Engineer: The target is a carrier domain-containing protein from Candidatus Woesebacteria: MLQKKPELNQKILSMLANQLGIESDDITTDDSFAQDLHMSSIDLADFAHTLEDTGFAITPEDISKFATVGELTEFLTMDDGV

The starting antibody Fv, numbered sequentially along each chain, is: VH: EVQLLESGGGLVQPGGSLRLSCAASGFTISTSRMSWVRQAPGKGLEWVSTIIVKLDSTYDAESVKGRFTISRDNSKNTLYLQMNSLRAEDTAVYYCAKMQIYAGGSYPPEPNLPWGQGTLVTVSS VL: QSALTQPRSVSGSPGQSVTISCTGTRSDVGGFRYVSWYQQHPGKAPKVIIYDVSKRPSGVPDRFSGSKSGNTASLTISGLQAEDEADYYCSAHSSVSLLFGGGTKVTVL

A model of the two together, with the target as the first chain:
């Protein structure tokens, strides 16, 4: 369960859950994309496109640098330049 | 307040090298997306390179790929551009800039994103 | 090639309005989402006057306004003043790159 910037985090989790066909409550910040969520590099790139379409600033190339859901959500909700 | 100060420009022969610096104050580059933009004499603005500092990810324009390298020193809050294999068409004023990015969320975009005054690079034999 | 097209020049008399268009030429205008406008006086660095299509930074007069429809962004300067004589550039950017228009010279007659 994500606790930071709860509105943004819930939005990201809902998008991920929708792509995976599961409930957002079934995803935790410690979940590994590869090992716990069984996402391929293609699945991650598809998720990056979904995130970009919603206005999150992430590329398919860079999303592969995140191993866990929490790493990604922390990056996406971080204030720029503060 | 946000300020950017470019330096390191000068006259260099074709094939030469030069390193530009951009000292930033009023914000932290370590969590920023920073770019170099150039303007040839009498011409428009052209994007050169971007670094996403948090990710150590770099992106270059095709015209400079393989020749220019963007980098930084977070402890000095300073951005760099290493320029190798310089050509006459690289002659320009070089500006550093902070990219304005929406995170798609709750952060109101209120940036006044200054550019510095630039540093002139002249590539001439 | 520049992906953004601007007119080379526009002119107006003091007090009139001028509008500068900025048209994207690519169907994947995801980068056109974050449109900005820059003002550049001779010998000076560019200054952002509009960001996120239509928002003004603090200190920019409200006679500057921006809008977008489809692949075309517009900058309107109402109540034109002599100090508005400058070059104006649109940009559209993704999370990592910037596209610039070729610039428009605004002349105040």

Analyst: None of these binders has been made or tested, so every structure and binding effect is a prediction.

Engineer: The first trial is HC T28→P + HC Y59→R + HC K98→R + LC S95→T. What do the original residues touch?

Analyst: HC T28 shares a backbone hydrogen bond with target G81, and HC Y59 hydrogen-bonds to target T59 and D62. HC K98 forms a salt bridge with target D80, and LC S95 rests against target A57. The predicted effect is strongly negative. No reliable pose emerges, so the cause is unclear.

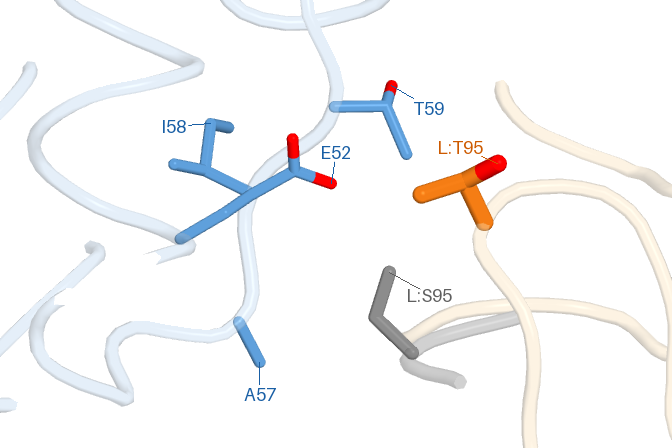
LC S95→T, overlaid on the earlier pose near target E52, A57, I58 and T59, with the old side chain gray, the new one orange and the target blue. In every panel, a dashed line is a polar contact in that particular model; some don't hold up in repeat predictions, and the text doesn't count them.

Engineer: What about HC R33→N + HC K54→R + HC K98→I?

Analyst: HC R33 lies against target A57 and hydrogen-bonds to its backbone, HC K54 contacts target F75 and M78, and HC K98 pairs with target D80. This trial is predicted to be very harmful. The pose is uncertain, though isoleucine could not keep that salt bridge.

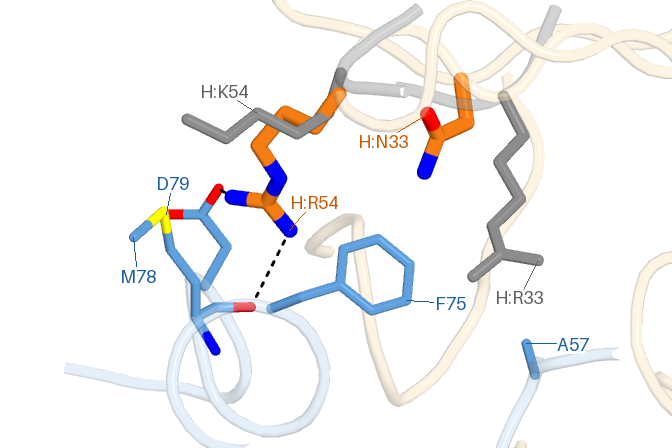
HC K54→R and HC R33→N with target A57, F75, M78 and D79.

Engineer: And HC S57→F + HC I101→L + HC A103→R?

Analyst: HC S57 hydrogen-bonds to target D62 and K65. HC I101 grazes target A57 and D80, while HC A103 brushes target G55, F56 and L76. Predicted affinity decreases sharply, leaving no dependable pose. Replacing a hydroxyl with a greasy ring beside two charges may contribute.

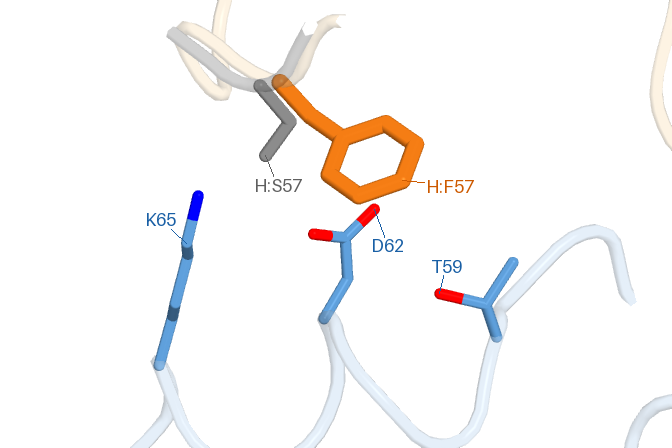
HC S57→F, overlaid on the earlier pose near target T59, D62 and K65.

Engineer: How does HC S57→A + HC M99→P + LC S95→L fare?

Analyst: HC S57 bonds to target D62 and K65, HC M99 skims target D80, and LC S95 meets target A57. The modelled interaction gets much weaker, and the binder cannot be placed reliably. Alanine also lacks the hydroxyl, but proline could separately distort CDR-H3.

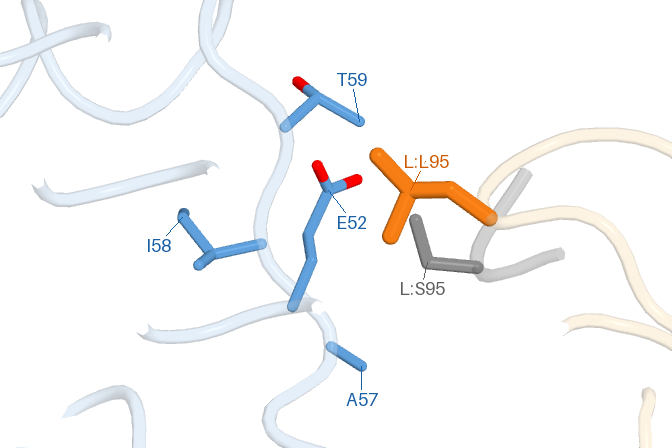
LC S95→L, overlaid on the earlier pose near target E52, A57, I58 and T59.

Engineer: Next is HC L55→N + HC Y59→W + HC Y107→F.

Analyst: HC L55 nestles against target D62, F66 and F75, its backbone bonding to target K65. HC Y59 bonds to target T59 and D62, and HC Y107 touches target L8. The combination is predicted to diminish binding greatly. Without a trustworthy pose, I can only suggest that polar asparagine suits the two phenylalanines poorly, or that the HC Y59 hydroxyl is missed.

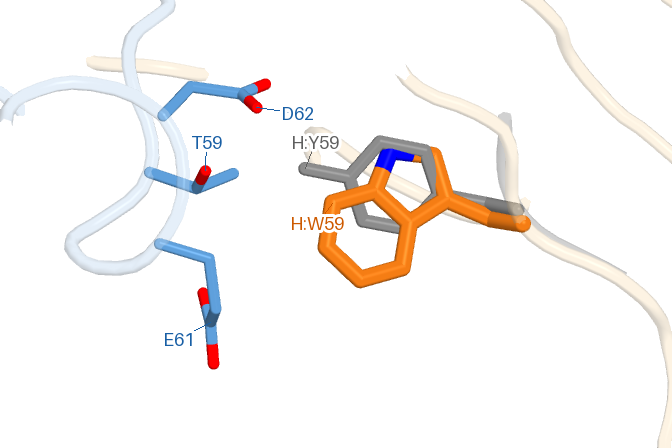
HC Y59→W, overlaid on the earlier pose near target T59, E61 and D62.

Engineer: What does HC Q100→V do alone?

Analyst: HC Q100 has no consistent target contact. The mutation is predicted to be harmless but no real gain, so the starting design remains the parent sequence. Valine just reaches target D80, while HC T31 loses a hydrogen bond to the target G81 backbone.

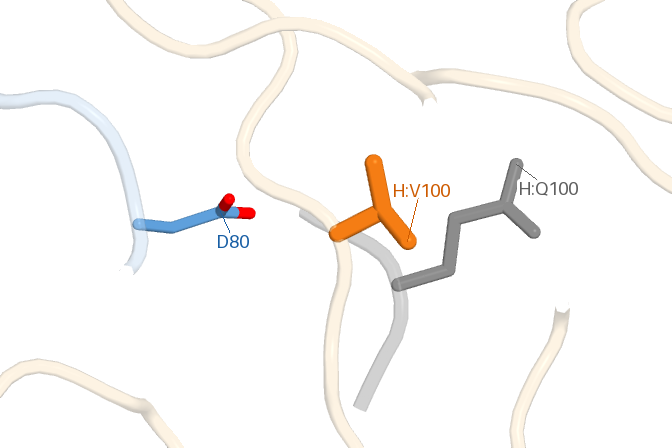
HC Q100→V beside target D80.

Engineer: Then comes HC R33→Y + HC I101→R + HC P109→D.

Analyst: HC R33 holds target A57, HC I101 lightly touches target A57 and D80, and HC P109 has no regular partner. Predicted affinity increases, making this the parent sequence.

The pose shifts. HC Y33 keeps the bond to target A57 and adds contact with target F75. HC R101 hydrogen-bonds to the backbones of both and lies along target M78 and D80, while HC D109 grazes target Q3. HC Y102 gains target L8 and G55, although HC T31, LC Y34 and LC S95 lose contacts. The aromatic ring and arginine's reach plausibly help, but neither is isolated here.

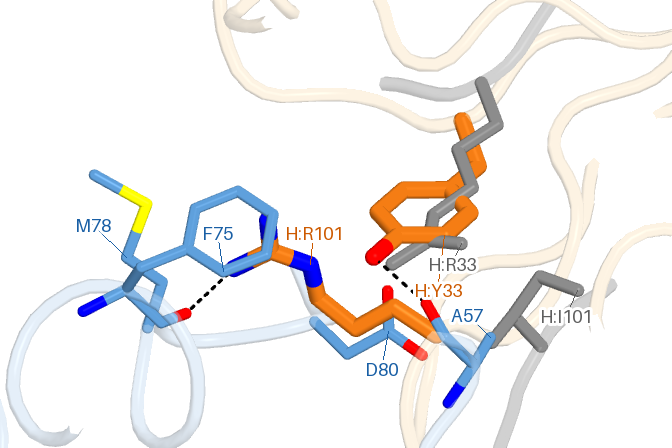
HC I101→R and HC R33→Y with target A57, F75, M78 and D80.

Engineer: What follows from HC K54→R + HC R101→P + HC D109→K?

Analyst: HC K54 leans on target F75 and M78, HC R101 has the contacts just described, and HC D109 brushes target Q3. The modelled interaction gets far weaker, with no credible pose. One suspect is proline, which has neither a backbone NH nor a side chain that donates hydrogen bonds.

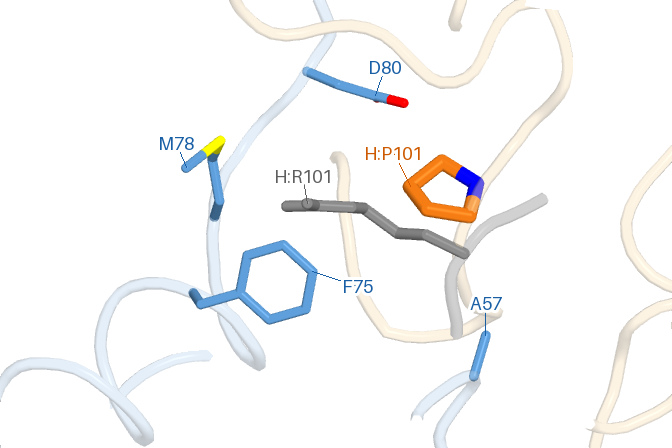
HC R101→P with target A57, F75, M78 and D80.

Engineer: And HC Y107→F + HC E110→N?

Analyst: HC Y107 now only skims target Q3, K5 and L8, and HC E110 has no lasting contact. The pair is predicted to be helpful and is carried forward. HC F107 settles against target K4, while HC N110 stays unengaged. HC R101 gains target L76, HC A103 gains target G55 and LC V96 gains target A57, though LC R33 loses a bond to target D53.

Phenylalanine may suit the hydrocarbon stem of target K4, or removing a negative charge may help against this acidic protein. Evidently HC Y107→F can be tolerated, despite its earlier showing with other mutations.

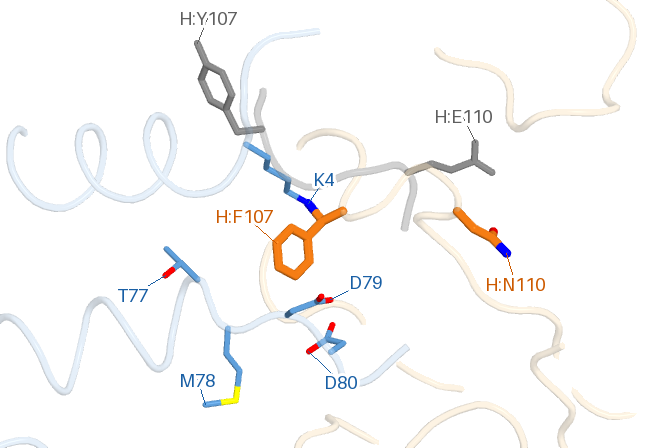
HC Y107→F and HC E110→N, with the old binder overlaid on the new pose, near target K4 and T77 to D80.

Engineer: What about HC Q100→V on this parent sequence?

Analyst: Here HC Q100 grazes target A57 and D80. The predicted effect is positive, and valine is kept. It sits against target D80, and LC R33 regains its bond to the target D53 backbone, although HC A103 and LC S95 each lose a contact. The same mutation was neutral before, so its value probably depends on the remodelled surroundings.

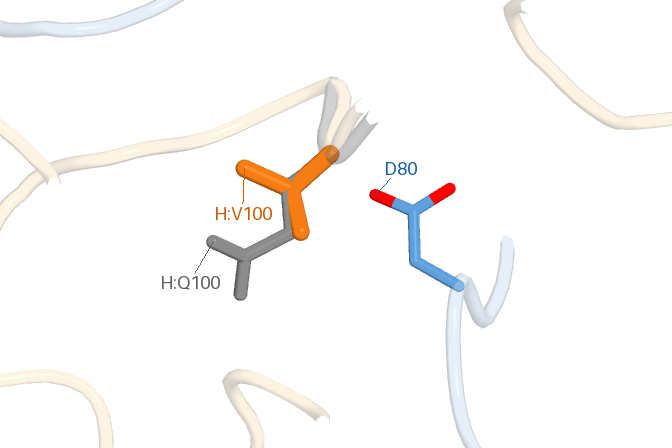
HC Q100→V next to target D80.

Engineer: Now take HC L55→I + HC V100→P.

Analyst: HC L55 contacts target D62, F66 and F75 and bonds to target K65, and HC V100 touches target D80. Predicted affinity decreases steeply. HC I55 keeps those partners, but HC P100 loses contact and the pose moves. HC R101 gives up its backbone bond to target A57, and HC Y33 leaves target F75. New contacts from HC T31 and HC G104 apparently cannot compensate. Proline may be bending the loop unfavorably.

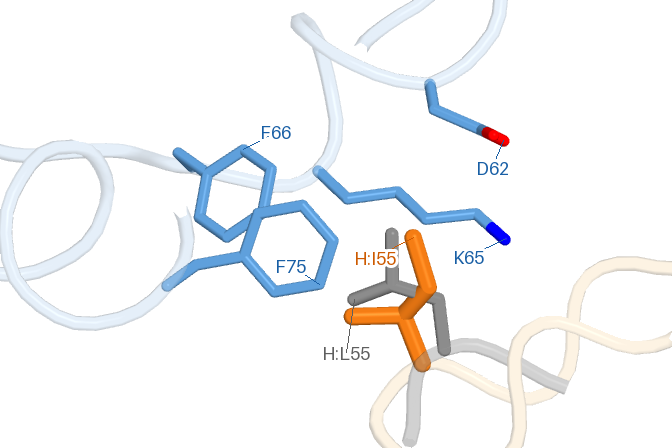
HC L55→I among target D62, K65, F66 and F75.

Engineer: How about HC K54→L + HC R101→K + HC A103→L + HC P108→G?

Analyst: HC K54 touches target F75 and M78. HC R101 bonds to the target A57 and F75 backbones, lies against target L76 and M78, and holds target D80 by a hydrogen bond and a salt bridge. HC A103 shares a backbone bond with target G55, and HC P108 brushes target Q3.

The set is predicted to be highly harmful. HC L54 and HC L103 preserve their predecessors' contacts, and HC G108 has none. HC K101 retains only the bonds to target A57 and F75, suggesting that positive charge cannot replace arginine's longer reach and broad, flat tip.

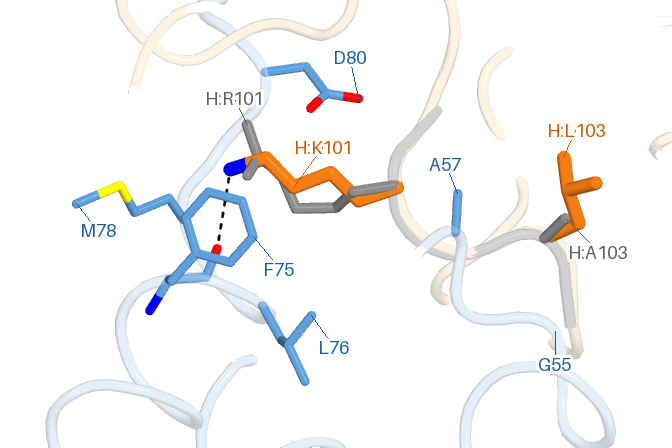
HC R101→K and HC A103→L with target G55, A57, F75, L76, M78 and D80.

Engineer: And HC K54→L + HC P108→G + LC R33→K + LC H93→Q?

Analyst: HC K54 and HC P108 start as before. LC R33 bonds to the target D53 and T54 backbones, and LC H93 has no stable contact. This trial is predicted to boost binding and becomes the parent sequence.

HC L54 keeps target F75 and M78, and HC T31 gains target M78. HC G108 grazes target K4 and LC Q93 grazes target A57, while LC K33 lacks the old hydrogen bonds. Leucine may suit the nonpolar patch better than lysine, but the contacts don't clearly explain the gain. The result also points toward HC R101→K or HC A103→L as the previous trial's problem.

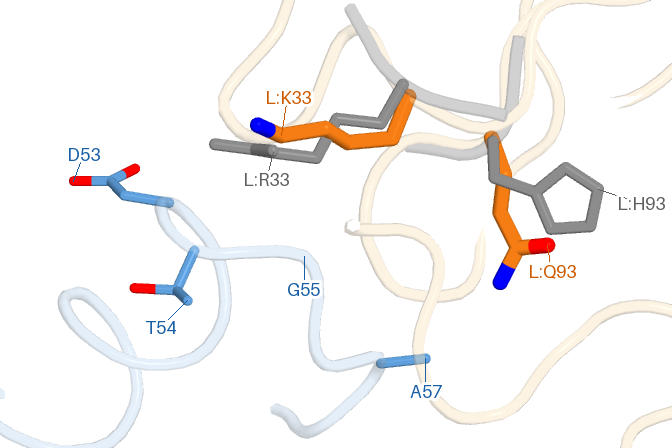
LC R33→K and LC H93→Q with target D53, T54, G55 and A57.

Engineer: What happens with HC L54→V + HC Y102→S?

Analyst: HC L54 meets target F75 and M78, and HC Y102 spreads over target L8, T54, G55 and F56. The modelled interaction gets weaker. HC V54 retains both partners, but HC S102 keeps only target F56. Losing the ring's coverage is the likelier cause, despite a new bond from HC R101 to the target M78 backbone.

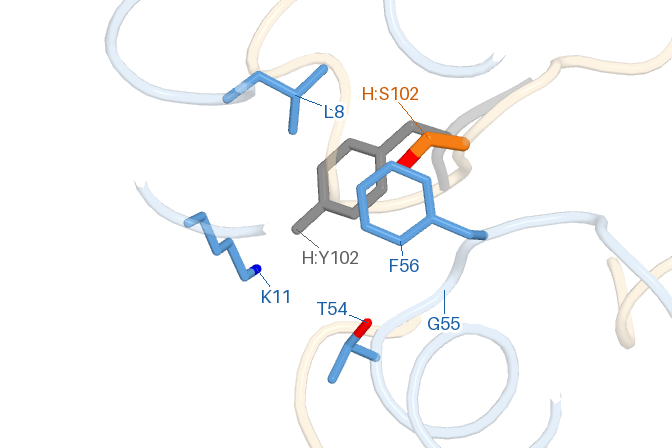
HC Y102→S with target L8, K11, T54, G55 and F56.

Engineer: And HC R101→I by itself?

Analyst: HC R101 spans target A57, F75, L76, M78 and D80. Restoring isoleucine is predicted to diminish binding. It keeps the backbone bond to target A57 and touches target L76, M78 and D80, but loses target F75 and both polar links to target D80. This isolates arginine's benefit, which probably comes from combining surface contact with hydrogen bonding and charge pairing.

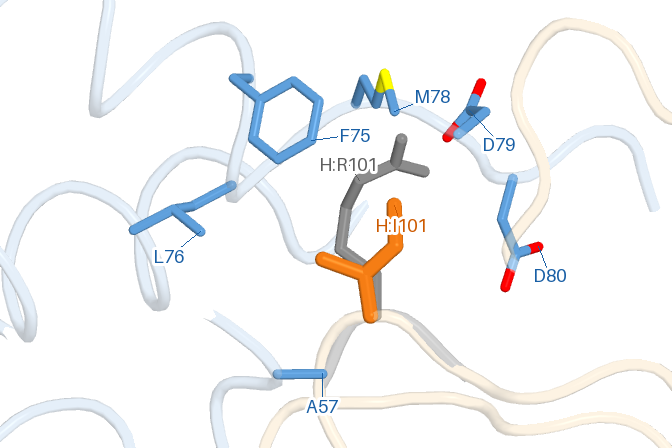
HC R101→I with target A57, F75, L76, M78, D79 and D80.

Engineer: Which design is best overall?

Analyst: The one from the thirteenth trial, whose modelled interaction is confidently placed and far stronger than at the start. It carries HC R33→Y + HC K54→L + HC Q100→V + HC I101→R + HC Y107→F + HC P108→G + HC P109→D + HC E110→N + LC R33→K + LC H93→Q.

Its sequence is: VH: EVQLLESGGGLVQPGGSLRLSCAASGFTISTSYMSWVRQAPGKGLEWVSTIIVLLDSTYDAESVKGRFTISRDNSKNTLYLQMNSLRAEDTAVYYCAKMVRYAGGSFGDNPNLPWGQGTLVTVSS VL: QSALTQPRSVSGSPGQSVTISCTGTRSDVGGFKYVSWYQQHPGKAPKVIIYDVSKRPSGVPDRFSGSKSGNTASLTISGLQAEDEADYYCSAQSSVSLLFGGGTKVTVL

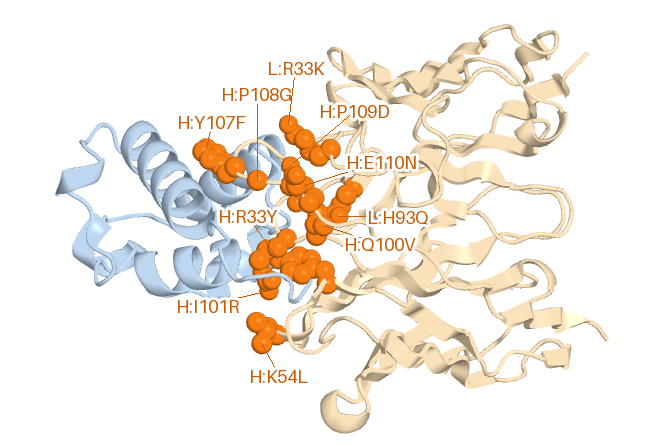
The whole final complex, with the target pale blue, the binder pale orange and side chains that differ from the start as orange spheres.

Engineer: So what does this target want from a binder?

Analyst: The predictions favor arginine at HC 101, linking the target A57 and F75 backbones to target D80, with valine beside it at HC 100. They favor aromatic or aliphatic cover for target F66, F75 and M78, supplied by HC Y33, I52, L54 and L55. Rings at HC 102 and 107 cover target L8 and its neighbors. The hydroxyls of HC S57 and Y59 suit the polar patch of target T59, D62 and K65, though they were only tested in combinations.

On the same combined evidence, the predictions argue against removing those hydroxyls, shrinking HC Y102 or putting proline at HC 99 to 101. The clearest thing to avoid is replacing HC R101, since neither a nonpolar side chain nor lysine reproduces its modelled contacts.